# Engineering an antibody Fv against a bacterial carrier domain-containing protein

Target, a bacterial carrier domain-containing protein: MNKKKFLNEIEEIIEVDAETLSGDELLEDLEDWDSLAVMGFIAMVDRQFSMTLDAEKIGQCKSVNDLCGLLGDKVSK

Starting Fv, with VH and VL each numbered sequentially: VH: QVQLQESGAEVMKPGASVKISCKATGYDIKTRYMEWMKQRPGGGLEYIGEINPKKGTTYYNEKFKGKATFTADTSSNTAYMQLSSLTSEDSAVYYCARSLSSEYYWGQGTTLTVSS VL: DIELTQSPATLSVTPGDSVSLSCRASQSVYRYLHWYQQKSHEPPRLLIKYASESASGIPSRFSGSGSGTDFTLSINSVETEDFGMYFCGQVFDEPETFGGGTKLEIK

Co-folded model of the target and the binder:
Amino acid sequence: MNKKKFLNEIEEIIEVDAETLSGDELLEDLEDWDSLAVMGFIAMVDRQFSMTLDAEKIGQCKSVNDLCGLLGDKVSK
Amino acid sequence: QVQLQESGAEVMKPGASVKISCKATGYDIKTRYMEWMKQRPGGGLEYIGEINPKKGTTYYNEKFKGKATFTADTSSNTAYMQLSSLTSEDSAVYYCARSLSSEYYWGQGTTLTVSS
Amino acid sequence: DIELTQSPATLSVTPGDSVSLSCRASQSVYRYLHWYQQKSHEPPRLLIKYASESASGIPSRFSGSGSGTDFTLSINSVETEDFGMYFCGQVFDEPETFGGGTKLEIK
């Protein structure tokens, strides 16, 4: 999946317009990145990639790019 | 209710250009990508590409580069696709669709016939 | 481009039969595979999203399964309104692509 399409999944979760995220954003600076958004991200990744992410690994992420990194080579640069 | 209303059927001569409209109601087109698809007689569906109506950024399937051009008018909540240098191979039904990870809405289709 | 191969090209069945339609991808699309129904002179109708999730308002006799490269649409006890074309489409990567379709017709 190219990065644009994956970022759009995150944009849908936090309810921002398409192409708002570049990946460099710090998660702590995203007001809408809350516990509901984390649960939505876990559910999206499980549903769409059949991957189980835990909240601890997501909590270790600092940027939106770190979230992409959890997917490894399933998301291209 | 989200609805996508496309412009009416077109009959065109080879070499002409045509502009198909897709008017959205029930949501603001600035918030989502708008996709375009082609369907020839016999059922084959092809993705032409998409536009971000807010930013005007586009993606075109390589097969349609130079053939299709997307624009949008956010004040009228309408997306457009122009097809240039028409040939009989452009005769098809063209759909707009709103891309969304959980919901997918299609226009009713615009039939284009290109004949001598 | 990710190629989707649907089989069979045509299924001839009697109402009440159960059927399975196949869609095979040239590379993994994970669960980014949708199924559509299309009747004559209508736009495609989304049936199944993300391989197995029913779209809003879709009868429970339609179900989807699979992930990666091998996907199945199942119709349990076909009804007369189910005859038409069925497409799979992948949205994992650009360009988005569709299968060639399976025609479900009355025997």

All structures and binding outcomes described here were computed, not measured in the laboratory.

## Mutant 1: VL Arg31Leu

VL Arg31, in CDR-L1, hydrogen-bonded to the backbone of target Arg47 and lay against Gln48, with which it shared a main-chain hydrogen bond. Replacing it with leucine produced a large predicted loss. The complex could not be modelled reliably, and the starting design remained the current lead. A branched hydrocarbon probably suits this polar site less well than a long, positively charged side chain.

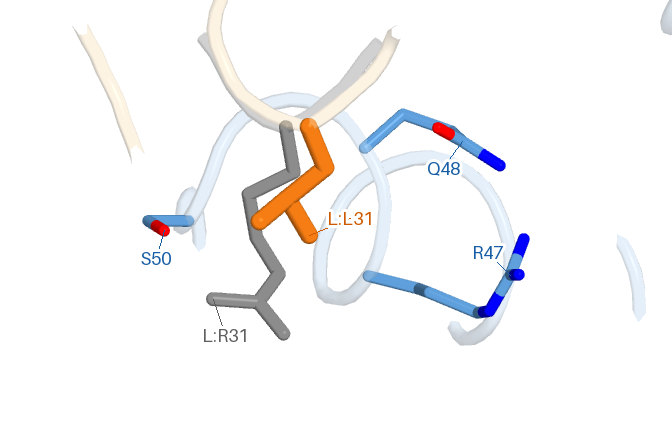
VL Arg31Leu beside target Arg47, Gln48 and Ser50, with the old side chain in gray, the new one in orange and target residues in blue. Each close-up shows one of several predicted models, with close polar atoms joined by dashes; a bond that most other predictions lack is treated as absent in the text.

## Mutant 2: VH Leu100Gly

VH Leu100, in CDR-H3, only grazed target Glu12. The change to glycine was predicted to diminish binding sharply and was discarded. No dependable binding mode emerged. So slight a contact does not explain the result, although glycine may have loosened the loop or removed bulk that supported it.

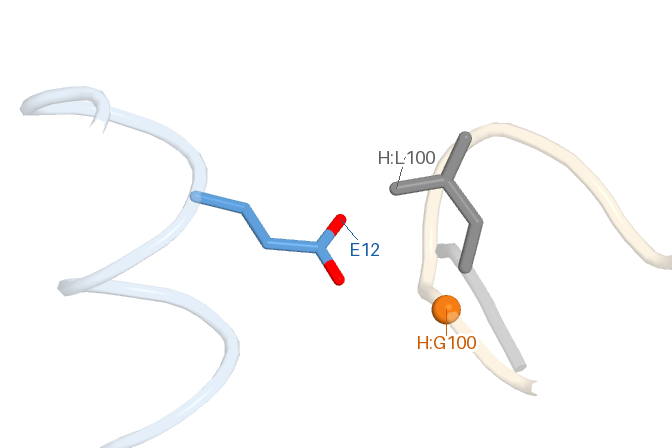
VH Leu100Gly near target Glu12.

## Mutant 3: VL Glu94Asp

In CDR-L3, VL Glu94 hydrogen-bonded to target Asn2, formed a salt bridge with Lys4 and rested against Lys5. When it was shortened to aspartate, predicted affinity increased, and the mutant became the current lead. VL Asp94 kept the bond to target Asn2 but paired with Lys5 instead of Lys4. The shorter side chain may have placed the same negative charge more favorably.

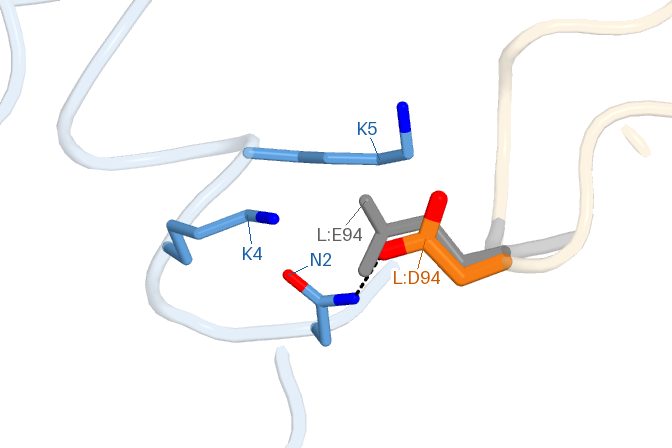
VL Glu94Asp with target Asn2, Lys4 and Lys5.

## Mutant 4: VH Tyr33Ala, VH Tyr59Phe and VL Tyr50Pro

Three tyrosines were changed together. VH Tyr33 in CDR-H1, which lay against target Lys4, Asn8, Ala18 and Glu19, became alanine. VH Tyr59 in CDR-H2, which skimmed target Lys4, became phenylalanine, and VL Tyr50 in CDR-L2, which contacted target Gln48, became proline.

The combination was predicted to destabilize the complex severely and was dropped. The Fv could not be placed with confidence. Losing the broad contact of VH Tyr33 or straining CDR-L2 with proline could explain this, but no change was tested alone.

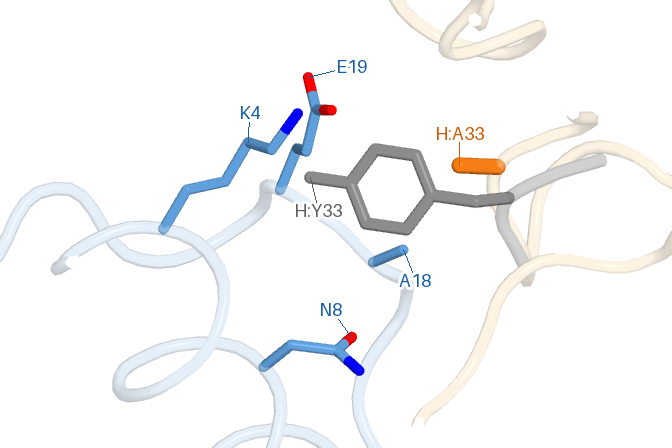
VH Tyr33Ala with target Lys4, Asn8, Ala18 and Glu19.

## Mutant 5: VL Tyr32His

VL Tyr32, in CDR-L1, nestled among target Met1, Glu9, Gln48 and Phe49 and hydrogen-bonded to Glu9. With histidine in its place, the modelled interface deteriorated, so the current lead was kept.

VL His32 still touched target Met1, Gln48 and Phe49 and now hydrogen-bonded to Gln48, but it lost Glu9. Elsewhere, VL Tyr50 gained a hydrogen bond to target Glu9 and VH Tyr33 to target Glu19, while VL Asp93 and Asp94 lost theirs to target Asn2. Histidine was probably too short to engage Glu9 directly.

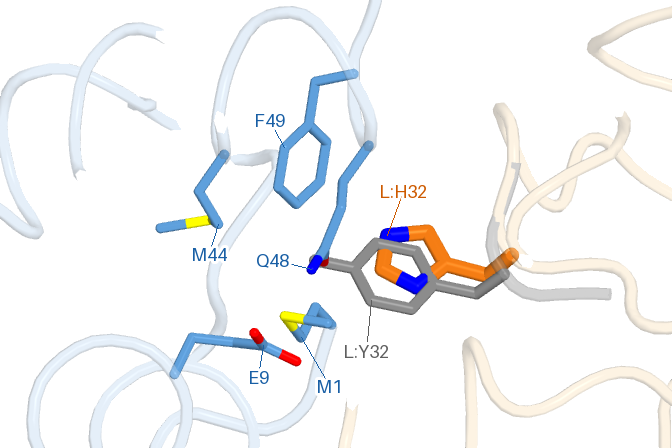
VL Tyr32His among target Met1, Glu9, Met44, Gln48 and Phe49.

## Mutant 6: VL Asp93Ser

VL Asp93, in CDR-L3, contacted target Met1 and hydrogen-bonded to the backbone of Asn2. Serine here brought a large predicted loss and was not retained. The model was too uncertain to show new contacts. Serine can hydrogen-bond but is neutral, so negative charge may matter beside the target's lysine-rich N-terminal segment.

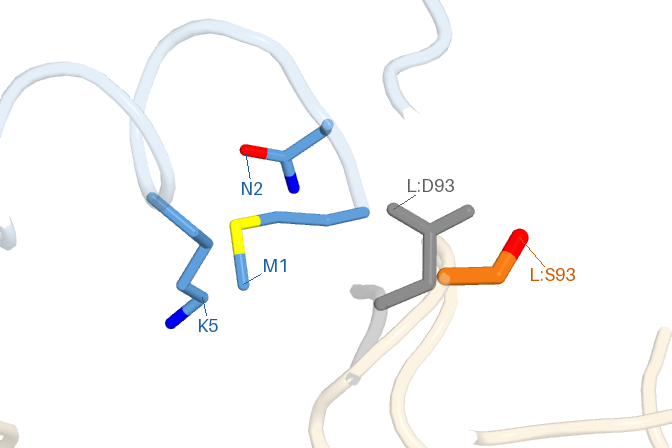
VL Asp93Ser with target Met1, Asn2 and Lys5.

## Mutant 7: VH Ser99Gly, VL Tyr50Asn and VL Asp94Ile

VH Ser99 in CDR-H3, which had no consistent target contact, became glycine. VL Tyr50, lying against target Gln48, became asparagine, and VL Asp94, the partner of target Asn2 and Lys5, became isoleucine.

Predicted affinity decreased steeply, and the current lead stood. No reliable arrangement of the complex was found. Isoleucine cannot supply aspartate's hydrogen bond or salt bridge, but the missing ring or a more flexible CDR-H3 might equally have been responsible.

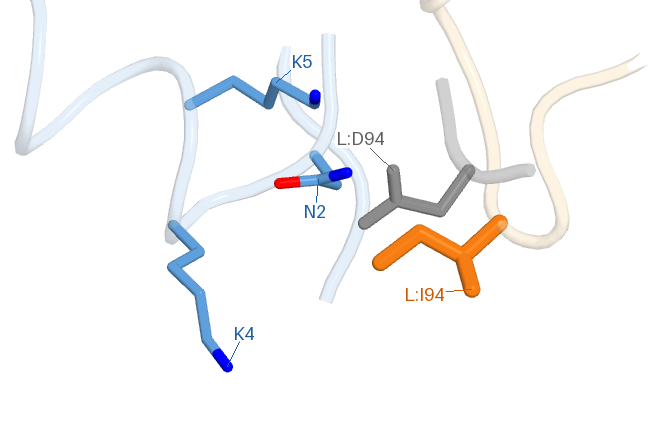
VL Asp94Ile with target Asn2, Lys4 and Lys5.

## Mutant 8: VL Tyr30Gln

VL Tyr30, in CDR-L1, rested against target Phe49 and Lys74. Glutamine at this position was predicted to diminish binding greatly and was set aside. Its contacts could not be established. An aromatic ring probably covers a phenylalanine and the hydrocarbon stem of a lysine better than a flexible amide does.

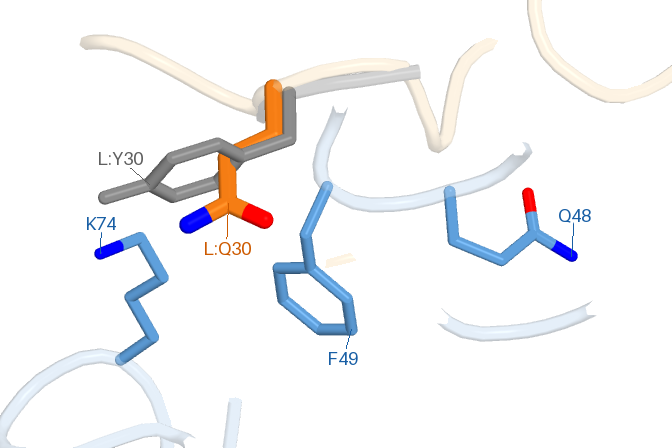
VL Tyr30Gln laid onto the earlier design's pose, with target Gln48, Phe49 and Lys74.

## Mutant 9: VL Tyr32Arg

VL Tyr32, still hydrogen-bonded to target Glu9 and touching Met1, Gln48 and Phe49, was changed to arginine. The modelled interface improved, and this mutant became the current lead.

VL Arg32 preserved the packing with target Met1, Gln48 and Phe49, hydrogen-bonded to Gln48 and formed a salt bridge with Glu9. VH Tyr33 gained a hydrogen bond to target Glu19 and VL Arg31 settled against target Arg47, while VL Asp93 lost its bond to target Asn2. Since histidine had also bonded to Gln48, arginine's advantage probably lay in reaching Glu9 with a positive charge.

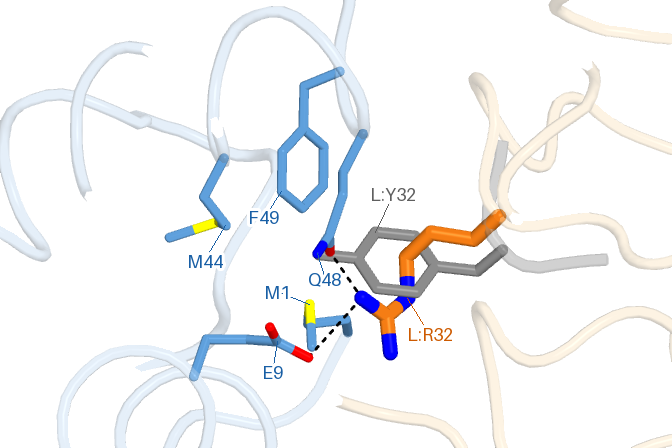
VL Tyr32Arg among target Met1, Glu9, Met44, Gln48 and Phe49.

## Mutant 10: VH Leu100Tyr, VL Val91Asp and VL Glu96Asn

VH Leu100 became tyrosine, while in CDR-L3, VL Val91 became aspartate and VL Glu96 became asparagine. In the current lead, the leucine and valine made no lasting target contact, and the glutamate only brushed target Lys5. Together the changes were predicted to boost binding, and all were carried forward.

VH Tyr100 lay against target Glu12. VL Asp91 made a backbone-mediated hydrogen bond with target Lys5, which also bonded to VL Asn96, and VL Asp93 gained a bond to the backbone of target Met1. Both the added packing and the richer polar network may have helped, but their effects could not be separated.

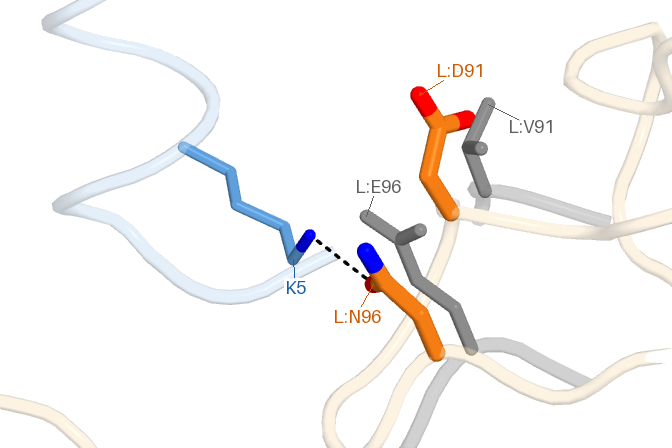
VL Glu96Asn and VL Val91Asp with target Lys5.

## Mutant 11: VH Asn52Ala

VH Asn52, in CDR-H2, sat against target Glu19 and hydrogen-bonded to it and to the backbone of Ala18. Trimming it to alanine left predicted affinity about the same, and the current lead was retained.

VH Ala52 still touched target Glu19 but made neither bond. VH Thr57 exchanged its hydrogen bond to that glutamate for simple packing, and VL Asp93 lost its bond to target Met1. These bonds may have been worth little more than the bonds to water they displaced.

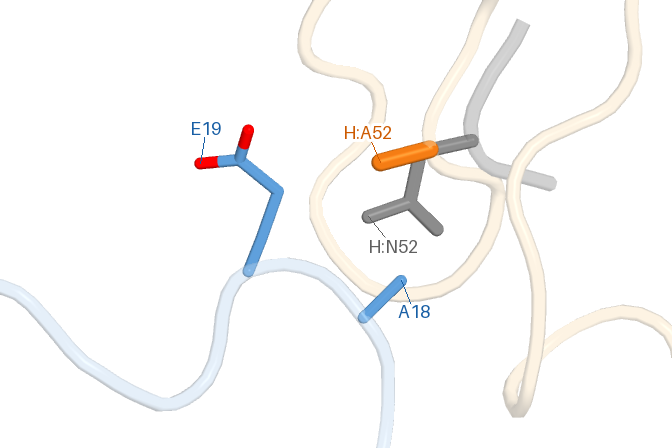
VH Asn52Ala with target Ala18 and Glu19.

## Mutant 12: VH Thr31Ser

VH Thr31, in CDR-H1, made only glancing contact with target Asp17 and Ala18. Serine gave no clear predicted gain or loss and was not adopted. It touched the same residues just as lightly, suggesting that threonine's methyl group contributed little.

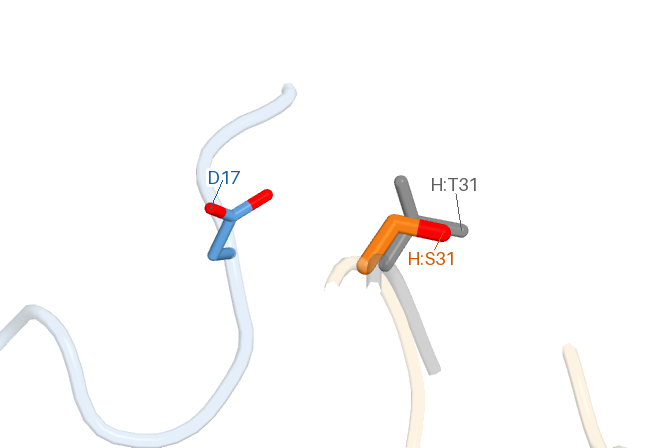
VH Thr31Ser near target Asp17.

## Mutant 13: VH Tyr59Phe, VL Tyr50Asn and VL Asn96Arg

VH Tyr59, at the fringe of target Lys4, became phenylalanine. VL Tyr50, now against target Arg47 and Gln48, became asparagine, and VL Asn96, hydrogen-bonded to target Lys5, became arginine. The modelled interface deteriorated greatly, and the changes were discarded.

VH Phe59 kept its faint contact, but VL Asn50 scarcely reached target Arg47 and Gln48, and VL Arg96 found no stable partner. VH Asn52 and VL Asp93 lost bonds to the target backbone, while VH Thr31 drew closer to target Asp17. Reduced packing at VL position 50 and a positive charge near target Lys5 are both plausible causes, though neither was isolated.

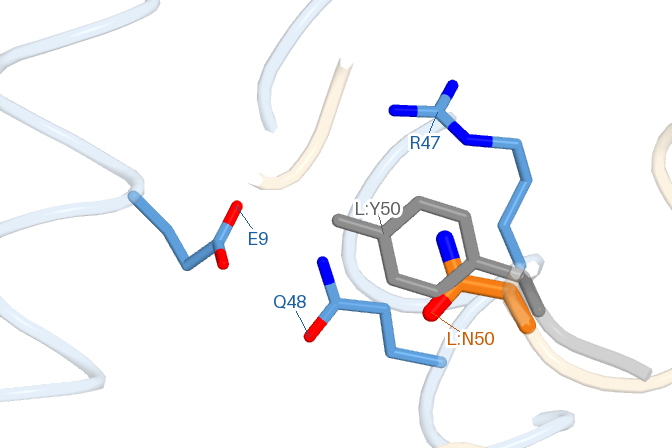
VL Tyr50Asn with target Glu9, Arg47 and Gln48.

## Mutant 14: VL Arg31Lys

VL Arg31 lay against target Arg47 and Gln48 and hydrogen-bonded to both backbones. With lysine instead, predicted binding was essentially unchanged, and the current lead stayed.

VL Lys31 retained the packing and the main-chain bond with target Gln48 but lost the bond to Arg47, while VL Asp93 regained its bond to target Asn2. Set beside the leucine result, this suggests that a long, positive side chain mattered more than the bond to Arg47.

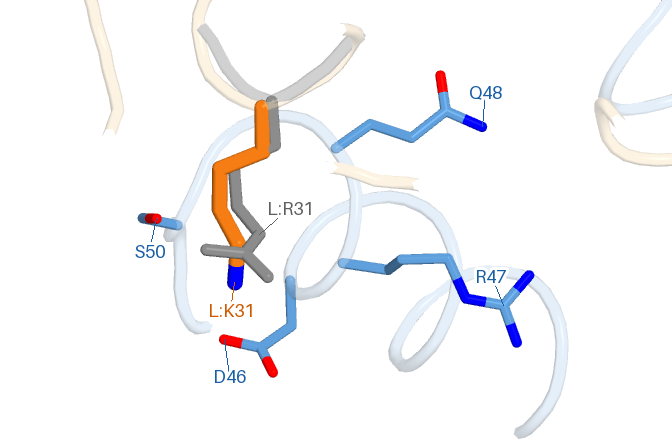
VL Arg31Lys with target Asp46, Arg47, Gln48 and Ser50.

## Mutant 15: VH Lys30Gln

VH Lys30, in CDR-H1, had only marginal contact with target Asp17. Glutamine was predicted neither to stabilize nor to destabilize the complex appreciably, and it was not kept. The contact stayed marginal, so the lysine's charge was probably too peripheral to matter.

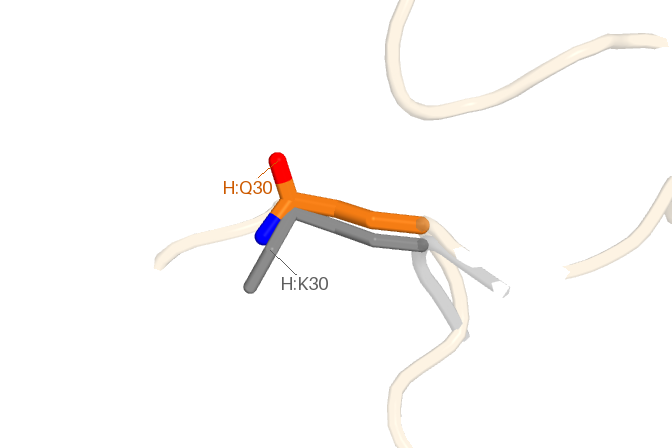
VH Lys30Gln, with no target residue close enough to be drawn.

## The final design and what the target favors

The best design was mutant 10: VH: QVQLQESGAEVMKPGASVKISCKATGYDIKTRYMEWMKQRPGGGLEYIGEINPKKGTTYYNEKFKGKATFTADTSSNTAYMQLSSLTSEDSAVYYCARSYSSEYYWGQGTTLTVSS VL: DIELTQSPATLSVTPGDSVSLSCRASQSVYRRLHWYQQKSHEPPRLLIKYASESASGIPSRFSGSGSGTDFTLSINSVETEDFGMYFCGQDFDDPNTFGGGTKLEIK

It carried VH Leu100Tyr together with VL Tyr32Arg, Val91Asp, Glu94Asp and Glu96Asn. Its interface was modelled with confidence and represented a large predicted gain over the starting Fv.

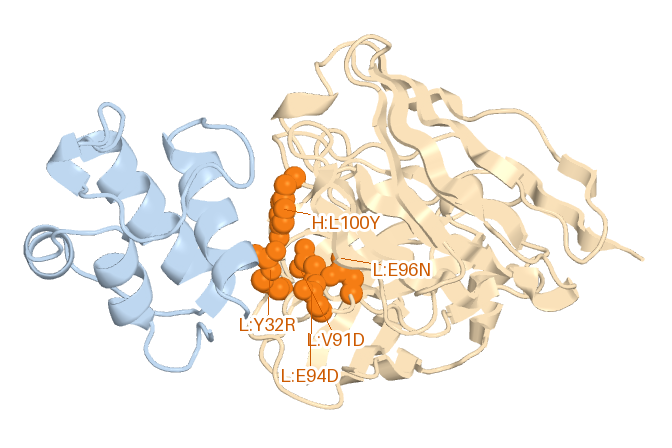
The whole final complex, with the target in pale blue, the Fv in pale orange and side chains that differ from the start as orange spheres.

In CDR-L1, the predictions favored an aromatic ring at VL 30 against target Phe49 and Lys74, arginine or lysine at VL 31 along target Arg47 and Gln48, and arginine at VL 32 to reach target Glu9. Facing target Met1, Asn2 and Lys5, they favored short acidic or polar side chains in CDR-L3: VL Asp93 and Asp94, plus Asp91 and Asn96. The last two were introduced only together with VH Tyr100, which covered target Glu12.

VL Tyr50 and Glu53 at target Arg47, VH Tyr33 across target Asn8, Ala18 and Glu19, and salt bridges from VH Glu50 and Lys54 to target Lys4 and Asp17 also supported the modelled interface, although none was tested alone. VH 30, 31 and 52 tolerated the changes tried.

The predictions argued against leucine at VL 31, glutamine at VL 30, histidine at VL 32, serine at VL 93 and glycine at VH 100. More tentatively, because the evidence came from combined changes, they disfavored removing the rings at VH 33 or VL 50, and placing hydrophobic or positive side chains at VL 94 and 96, respectively, near target Lys5.